Working through a nanobody interface with a GCN5-related N-acetyltransferase

The starting design is a nanobody that rests mainly against one helix of the target, a GCN5-related N-acetyltransferase from Tistrella mobilis. All structures here are computed, and every effect on binding comes from calculation rather than experiment. Residues are numbered sequentially along each chain, not by an antibody scheme.

Target: MLAGRLDGRLVASVMAGHDGHRGWLYYVAVDPTCRQQGLGTDIVTAGEDWLRRHGVRKVLLMIRETNTAVKAFYEKVGYQAVPRVVMEKWVSGETGHTNEPA

Starting design: QVQLVESGGGLVQAGGSLRLSCAASGFTVSTNAMRWYRQAPGKEREWVAAIYRTVGFTYYADSVKGRFTISRDNAKNTVYLQMNSLKPEDTAVYYCNVNILIGPGYTEEYWGQGTQVTVSA

Predicted complex (target, then binder):
């Protein structure tokens, strides 16, 4: 996990993972009380650089299809949407969390 | 045409200080992530420091934390690397680096020519 700090205060974070070939961003968090614009852009770019230093050339992430605001954010940062089928299976129970729409 | 021109390298004794400059043209440093790398003879190029575009988060390689500071002057379109408490192992050619978005999903990487830093014992 990478942390973004202003005057020692944690204001953003990103979780990234890789297999030495492809990288993924999992959790991007920005302090909702912070009014500095561009925190999301900067922490995502820092996550990308961390992945690059580990040999990654392409960075991937997943967004709910209906989340147009998050999609627009990543497009502004330079990502493109690509058609993919995502397959999932619950292999350890979270009883009651079964209705993710397609 | 994107250009990065490093300057400020030289010969310095251990414990000394230098400030490197990276003058940028063809793009704006305040809207791009800017990075310093270095390459010692016979070694791979290694990342040293980065400053990110909007709020200016800074990150450093462990080997230079507390000794080096990356900064920028947006009016001069220039990035700096202040190097203090220099050690012989800091001897390298130092390069400025940027990735610029050129289309959806695509970036292009640019490097300067490098500036030599030599730290004598």

In the binder's CDR2, Tyr52 lies along the helix and Phe57 sits between it and the neighbouring strands, while the backbone between them hydrogen-bonds to target Asp42. Arg35 in CDR1 forms a salt bridge with target Asp49. CDR3 reaches target Arg52 and the loop around Gly78. Each step makes substitutions in the current lead, the best design so far, and is compared with it.

Problem 1. Claim: Y52R/Y59I and the starting design are predicted to bind about equally. True or false?

Solution. False; predicted binding is far worse. Binder Tyr52 covers target Asp42, Thr45 and Ala46 and hydrogen-bonds to Asp49, while binder Tyr59 hydrogen-bonds to the backbone of target Ala3. Losing both rings and their hydroxyls may be the cause, though the variant has no reliable pose.

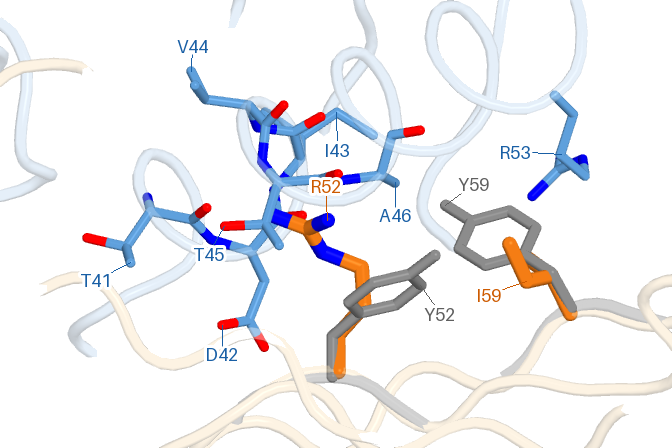
Y52R/Y59I laid onto the earlier pose near target Asp42, Thr45 and Ala46, with old side chains gray, new ones orange and target residues blue. The close-ups each come from a single predicted structure, whose polar contacts are dashed; the text goes by what most predictions agree on, which may be fewer bonds.

Problem 2. Does V55T/F57Y reduce the binder's predicted hold on the target?

Solution. Yes, the modelled hold is reduced. Binder Thr55 adds a hydrogen bond to target Asp42, but Tyr57 only grazes the site where Phe57 nestled against target Leu6, Val11, Leu39 and Ile43. Binder Arg53, Gly56 and Tyr59 also lose hydrogen bonds. The added ring hydroxyl may suit this greasy pocket poorly.

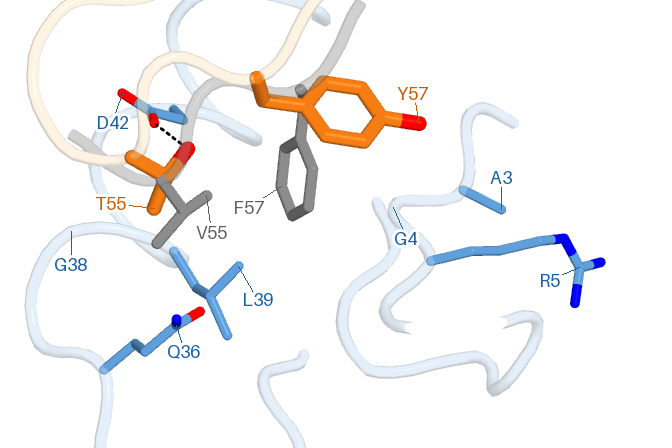
V55T/F57Y beside target Gly4, Leu39 and Asp42.

Problem 3. Is Y52H/Y59T bad news for predicted binding?

Solution. Yes, binding is predicted to weaken, and the pose is uncertain. The shorter histidine and threonine probably cannot span the distances that the binder's tyrosines cover to target Asp49 and Ala3.

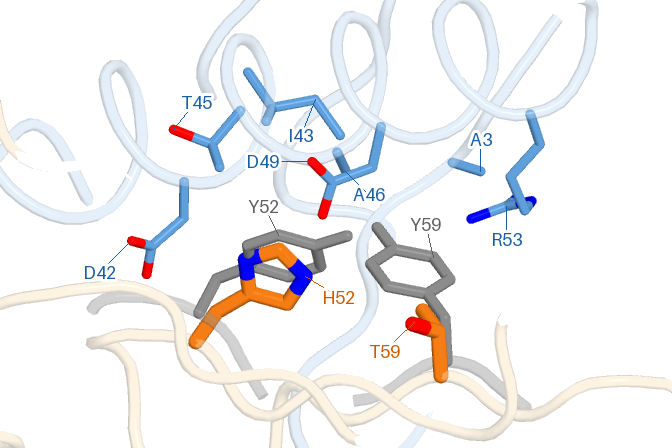
Y52H/Y59T with target Ala3, Ala46 and Asp49.

Problem 4. Does Y52R/R53L undermine what the current lead does well in the model?

Solution. Yes, it severely undermines predicted binding, leaving no trustworthy pose. Binder Arg53 had rested on target Thr41, and Tyr52 on the helix face. Arginine at 52 might seem a good partner for target Asp42 or Asp49, but it may be a poor replacement for a flat ring.

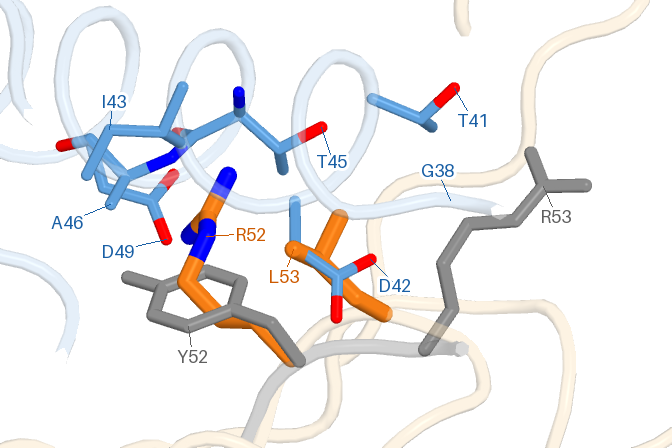
Y52R/R53L overlaid on the earlier pose near target Thr41, Asp42 and Asp49.

Problem 5. Statement: F57W/N97W/G105N would impair predicted recognition of the target. True?

Solution. True, modelled recognition suffers greatly, and the binder cannot be placed with confidence. Tryptophan may overfill the pocket of binder Phe57. In CDR3, Asn97 only brushed target Arg52, but Gly105 made a backbone hydrogen bond with target Gly78 that a side chain could disturb.

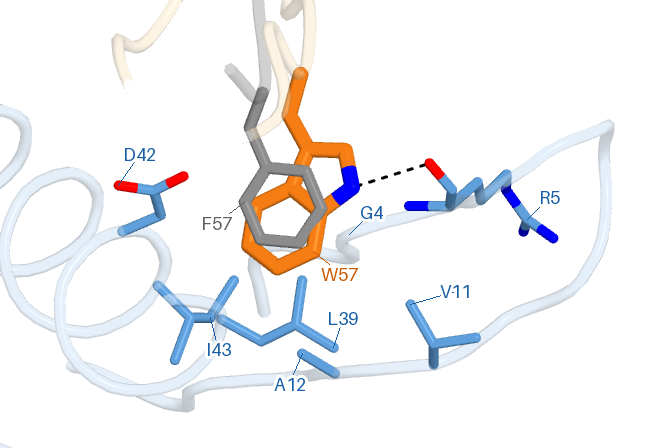
F57W among target Val11, Leu39 and Ile43.

Problem 6. Claim: F57I/G103R and the current lead are predicted to bind about equally. True or false?

Solution. True, the predictions are about equal, and the lead stays. Binder Ile57 fills less of the pocket but still meets target Gly4, Leu39 and Asp42, and binder Val55 now reaches target Leu6. Arg103 in CDR3 finds no lasting partner. A smaller nonpolar side chain seems tolerable at 57.

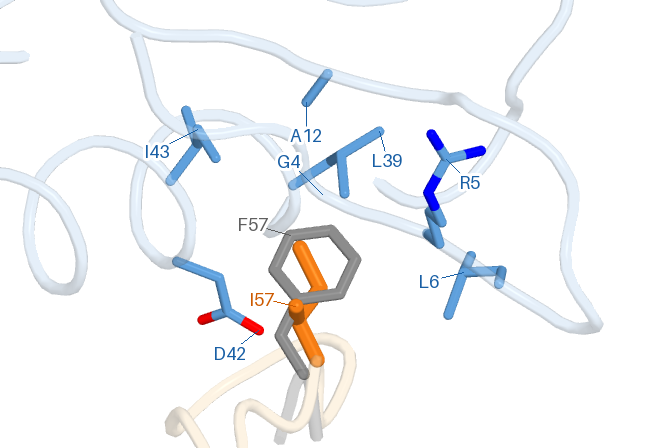
F57I beside target Gly4, Leu39 and Asp42.

Problem 7. Does Y52E/Y106W loosen the predicted hold?

Solution. Yes, the modelled hold is far weaker, with no dependable pose. Binder Tyr106 only skimmed target Gly78 and Gln80, so suspicion falls on Glu52, which would trade ring packing for a negative charge near target Asp42 and Asp49.

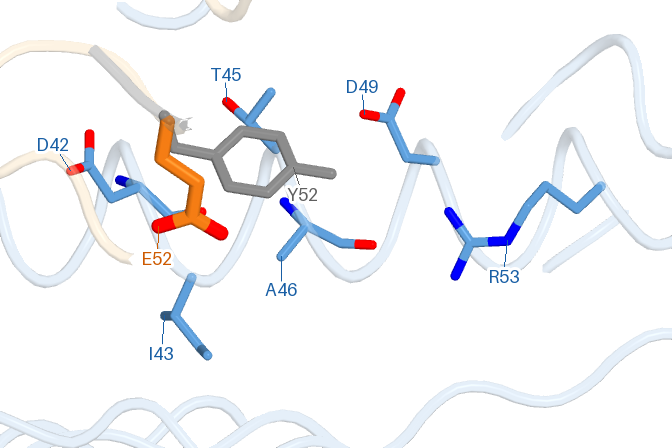
Y52E superimposed on the earlier pose near target Asp42 and Asp49.

Problem 8. Is T54K/N99L/P104R bad news for predicted binding?

Solution. No, the prediction improves, and this variant becomes the current lead. Binder Leu99 packs against target Arg52, where asparagine made a hydrogen bond. Binder Arg104 lies against target Tyr79 and Gln80, replacing proline's backbone bond to Gln80, and Lys54 keeps the backbone bond to target Asp42. Added CDR3 packing may explain the gain, but no substitution is tested alone.

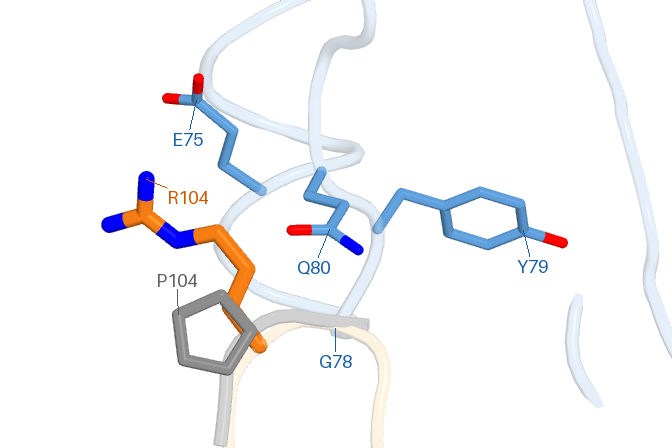
P104R with target Glu75, Tyr79 and Gln80.

Problem 9. Does K54S/V55P undermine the current lead's predicted binding?

Solution. No, it builds on it in the model and becomes the new lead. Binder Ser54 keeps the backbone bond to target Asp42 and adds hydrogen bonds to that residue's side chain and to the Gln37 backbone. Binder Pro55 gives up valine's packing and its bond to Asp42, just grazing target Leu6. The new polar contacts, and perhaps a stiffer loop, may outweigh that loss.

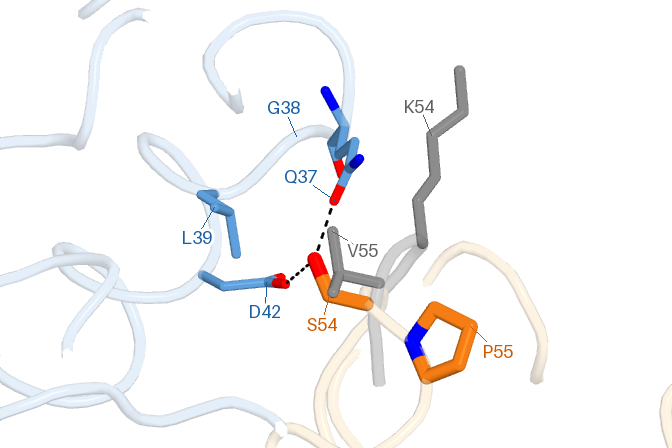
K54S/V55P near target Gln37, Leu39 and Asp42, with the old binder laid onto the new pose.

Problem 10. Statement: S54G/L101M would impair predicted recognition. True?

Solution. True, modelled recognition is impaired. Binder Met101 sits on target Gly78 as leucine did, whereas Gly54 retains only the backbone bond to target Asp42. The missing serine hydroxyl is the likelier cause.

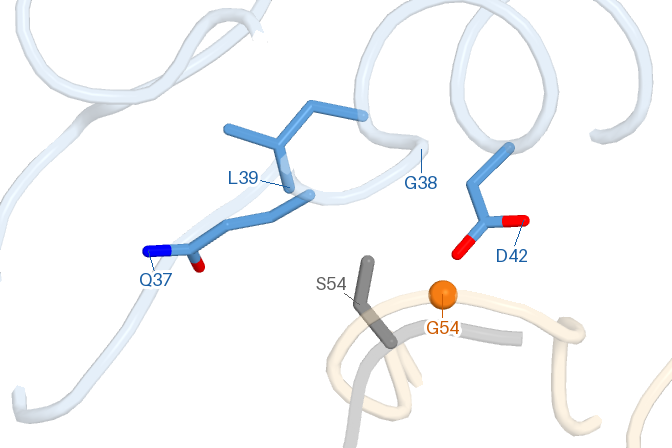
S54G beside target Gln37 and Asp42.

Problem 11. Claim: G103H/R104H and the current lead are predicted to bind about equally. True or false?

Solution. True, about equally in the model, so the lead is unchanged. Arg104 of the binder packed on target Glu75 and Gln80; His104 packs on Glu75 and Gly78 and hydrogen-bonds to the Glu75 backbone, apparently a fair exchange. Binder His103 makes no stable contact.

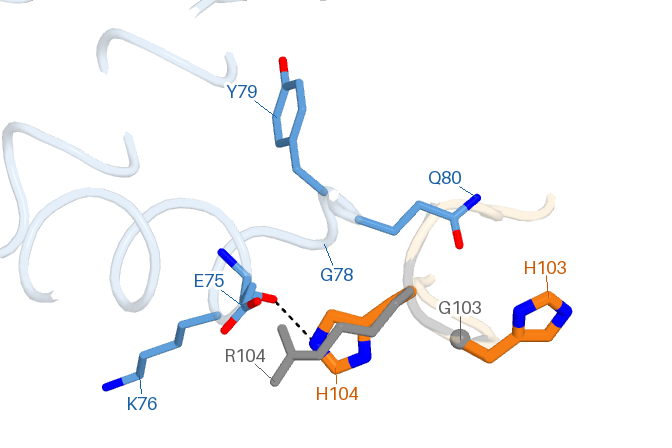
G103H/R104H near target Glu75, Gly78 and Gln80.

Problem 12. Does S54N/F57Y reduce the predicted hold?

Solution. Yes, the computed hold drops sharply, and no convincing pose emerges. Binder Tyr57 again brings a hydroxyl to the nonpolar pocket, and Asn54 may not reproduce serine's bonds to target Gln37 and Asp42.

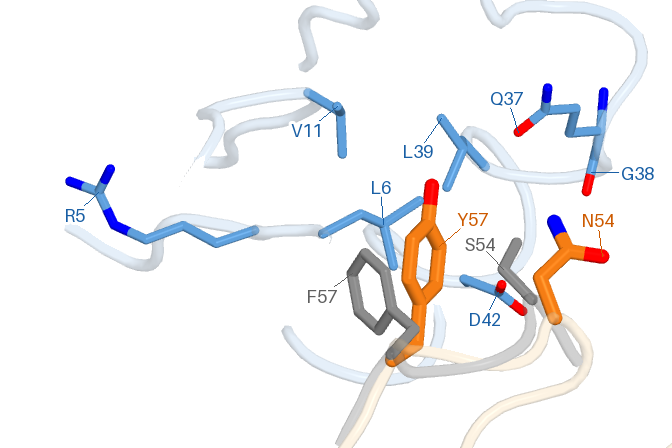
S54N/F57Y laid onto the earlier pose near target Gln37, Leu39 and Asp42.

Problem 13. Is P55I/F57R bad news for predicted binding?

Solution. Yes, the prediction is much worse, and the placement is unreliable. Binder Pro55 had little target contact to lose, but Arg57 would put a charge where phenylalanine met target Leu6, Leu39 and Ile43, which is probably costly.

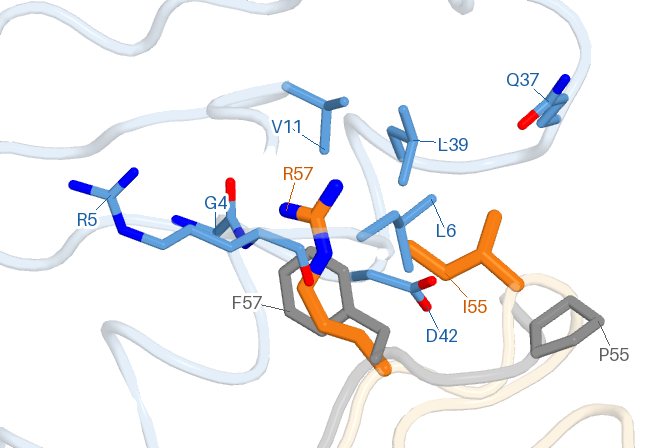
P55I/F57R overlaid on the earlier pose near target Leu6, Val11 and Leu39.

Problem 14. Does A33S/G56D undermine the current lead's predicted binding?

Solution. Yes, it falls steeply in the model, and the pose shifts. Ser33 in the binder's CDR1 grazes target Thr45 as alanine did. Gly56 brushed target Arg5 and Leu6, but Asp56 finds no steady partner. Binder Ser54 loses its side-chain hydrogen bonds and Phe57 leaves target Leu6, suggesting that the CDR2 turn relies on glycine's flexibility.

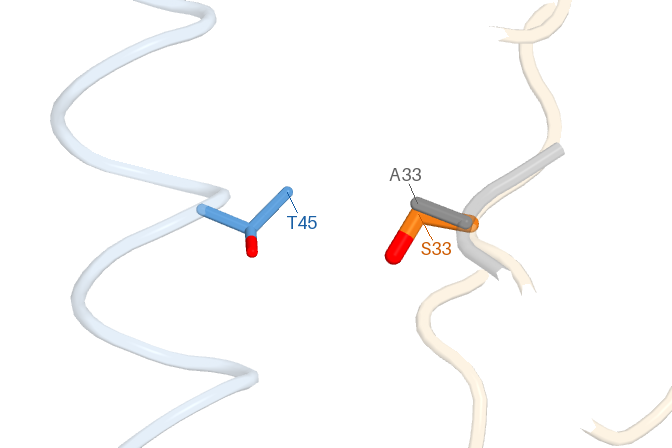
A33S beside target Thr45.

Problem 15. Statement: Y52K/L99Q/G105N would impair predicted recognition. True?

Solution. True, modelled recognition is heavily impaired, with no credible pose. The binder loses its ring on the helix, its leucine against target Arg52 and its glycine beside target Gly78. Any of these could contribute.

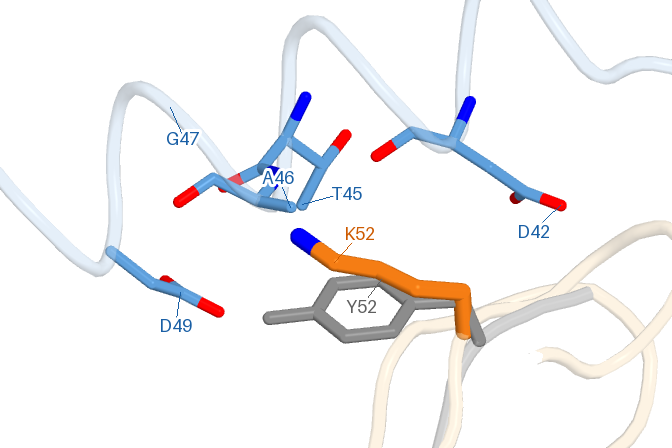
Y52K superimposed on the earlier pose near target Asp42, Ala46 and Asp49.

Problem 16. Claim: R104S/G105L and the current lead are predicted to bind about equally. True or false?

Solution. False; the variant's predicted binding is worse. Binder Ser104 only skims the region of target Glu75, where arginine packed, and Leu105 loses glycine's backbone bond to target Gly78. This end of CDR3 seems to lose its footing.

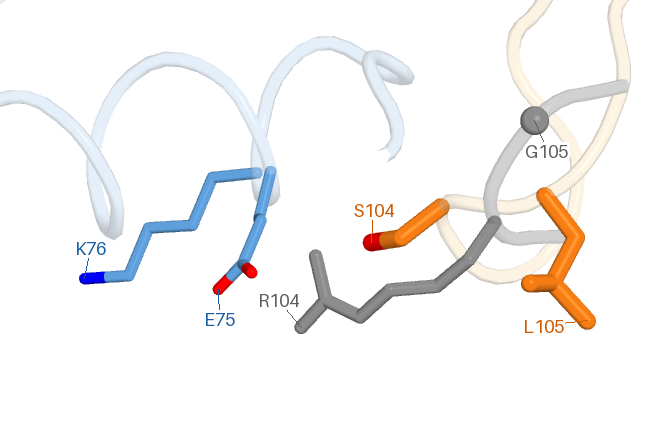
R104S/G105L near target Glu75 and Lys76, with the old binder laid onto the new pose.

Problem 17. Does S54T/G103R reduce the predicted hold?

Solution. No, the modelled hold becomes firmer, and the variant takes the lead. Binder Thr54 keeps serine's bonds to target Asp42 and trades the Gln37 bond for packing on target Leu6, Gln36 and Leu39. Binder Arg103 again has no steady contact, so threonine's extra methyl group is a plausible, though unproven, source of the gain.

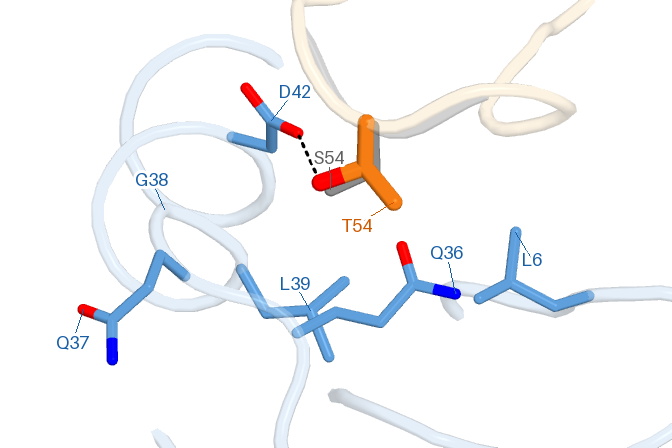
S54T among target Leu6, Gln36, Leu39 and Asp42.

This variant is the best design overall, predicted to bind far better than the start and modelled with a confident interface. It carries V55P/N99L/G103R/P104R, with position 54 back at its original threonine.

Final design: QVQLVESGGGLVQAGGSLRLSCAASGFTVSTNAMRWYRQAPGKEREWVAAIYRTPGFTYYADSVKGRFTISRDNAKNTVYLQMNSLKPEDTAVYYCNVLILIRRGYTEEYWGQGTQVTVSA

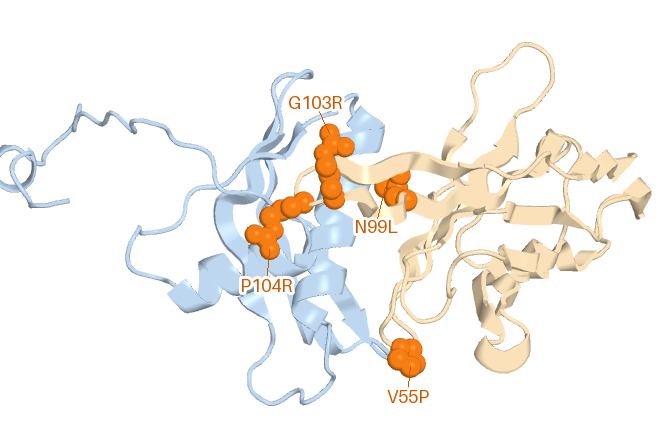
The final complex, with the target pale blue, the binder pale orange and side chains that differ from the start shown as orange spheres.

The predictions favor a binder anchored on the target helix through CDR2. Binder position 52 is best left as tyrosine, covering the helix and bonding to target Asp49; every variant with a charged residue or histidine there fares worse, though each has other substitutions too. Position 57 suits phenylalanine or isoleucine against target Leu39, while tyrosine, tryptophan and arginine appear only in poorer variants. Between them, the models favor threonine or serine at 54 to bond with target Asp42, alongside Pro55 and Gly56. Binder Tyr59 ties the interface to target Ala3, and the untested Arg35 and Glu109 keep salt bridges with target Asp49 and Arg52, respectively.

In CDR3, the predictions favor leucine at 99 against target Arg52, arginine or histidine at 104 beside target Glu75, and glycine at 105 for the backbone bond to target Gly78. Position 103 makes little contact and tolerates variety. They argue against removing the tyrosines at 52 and 59, putting polar or oversized groups at 57, and adding side chains at Gly56 or Gly105.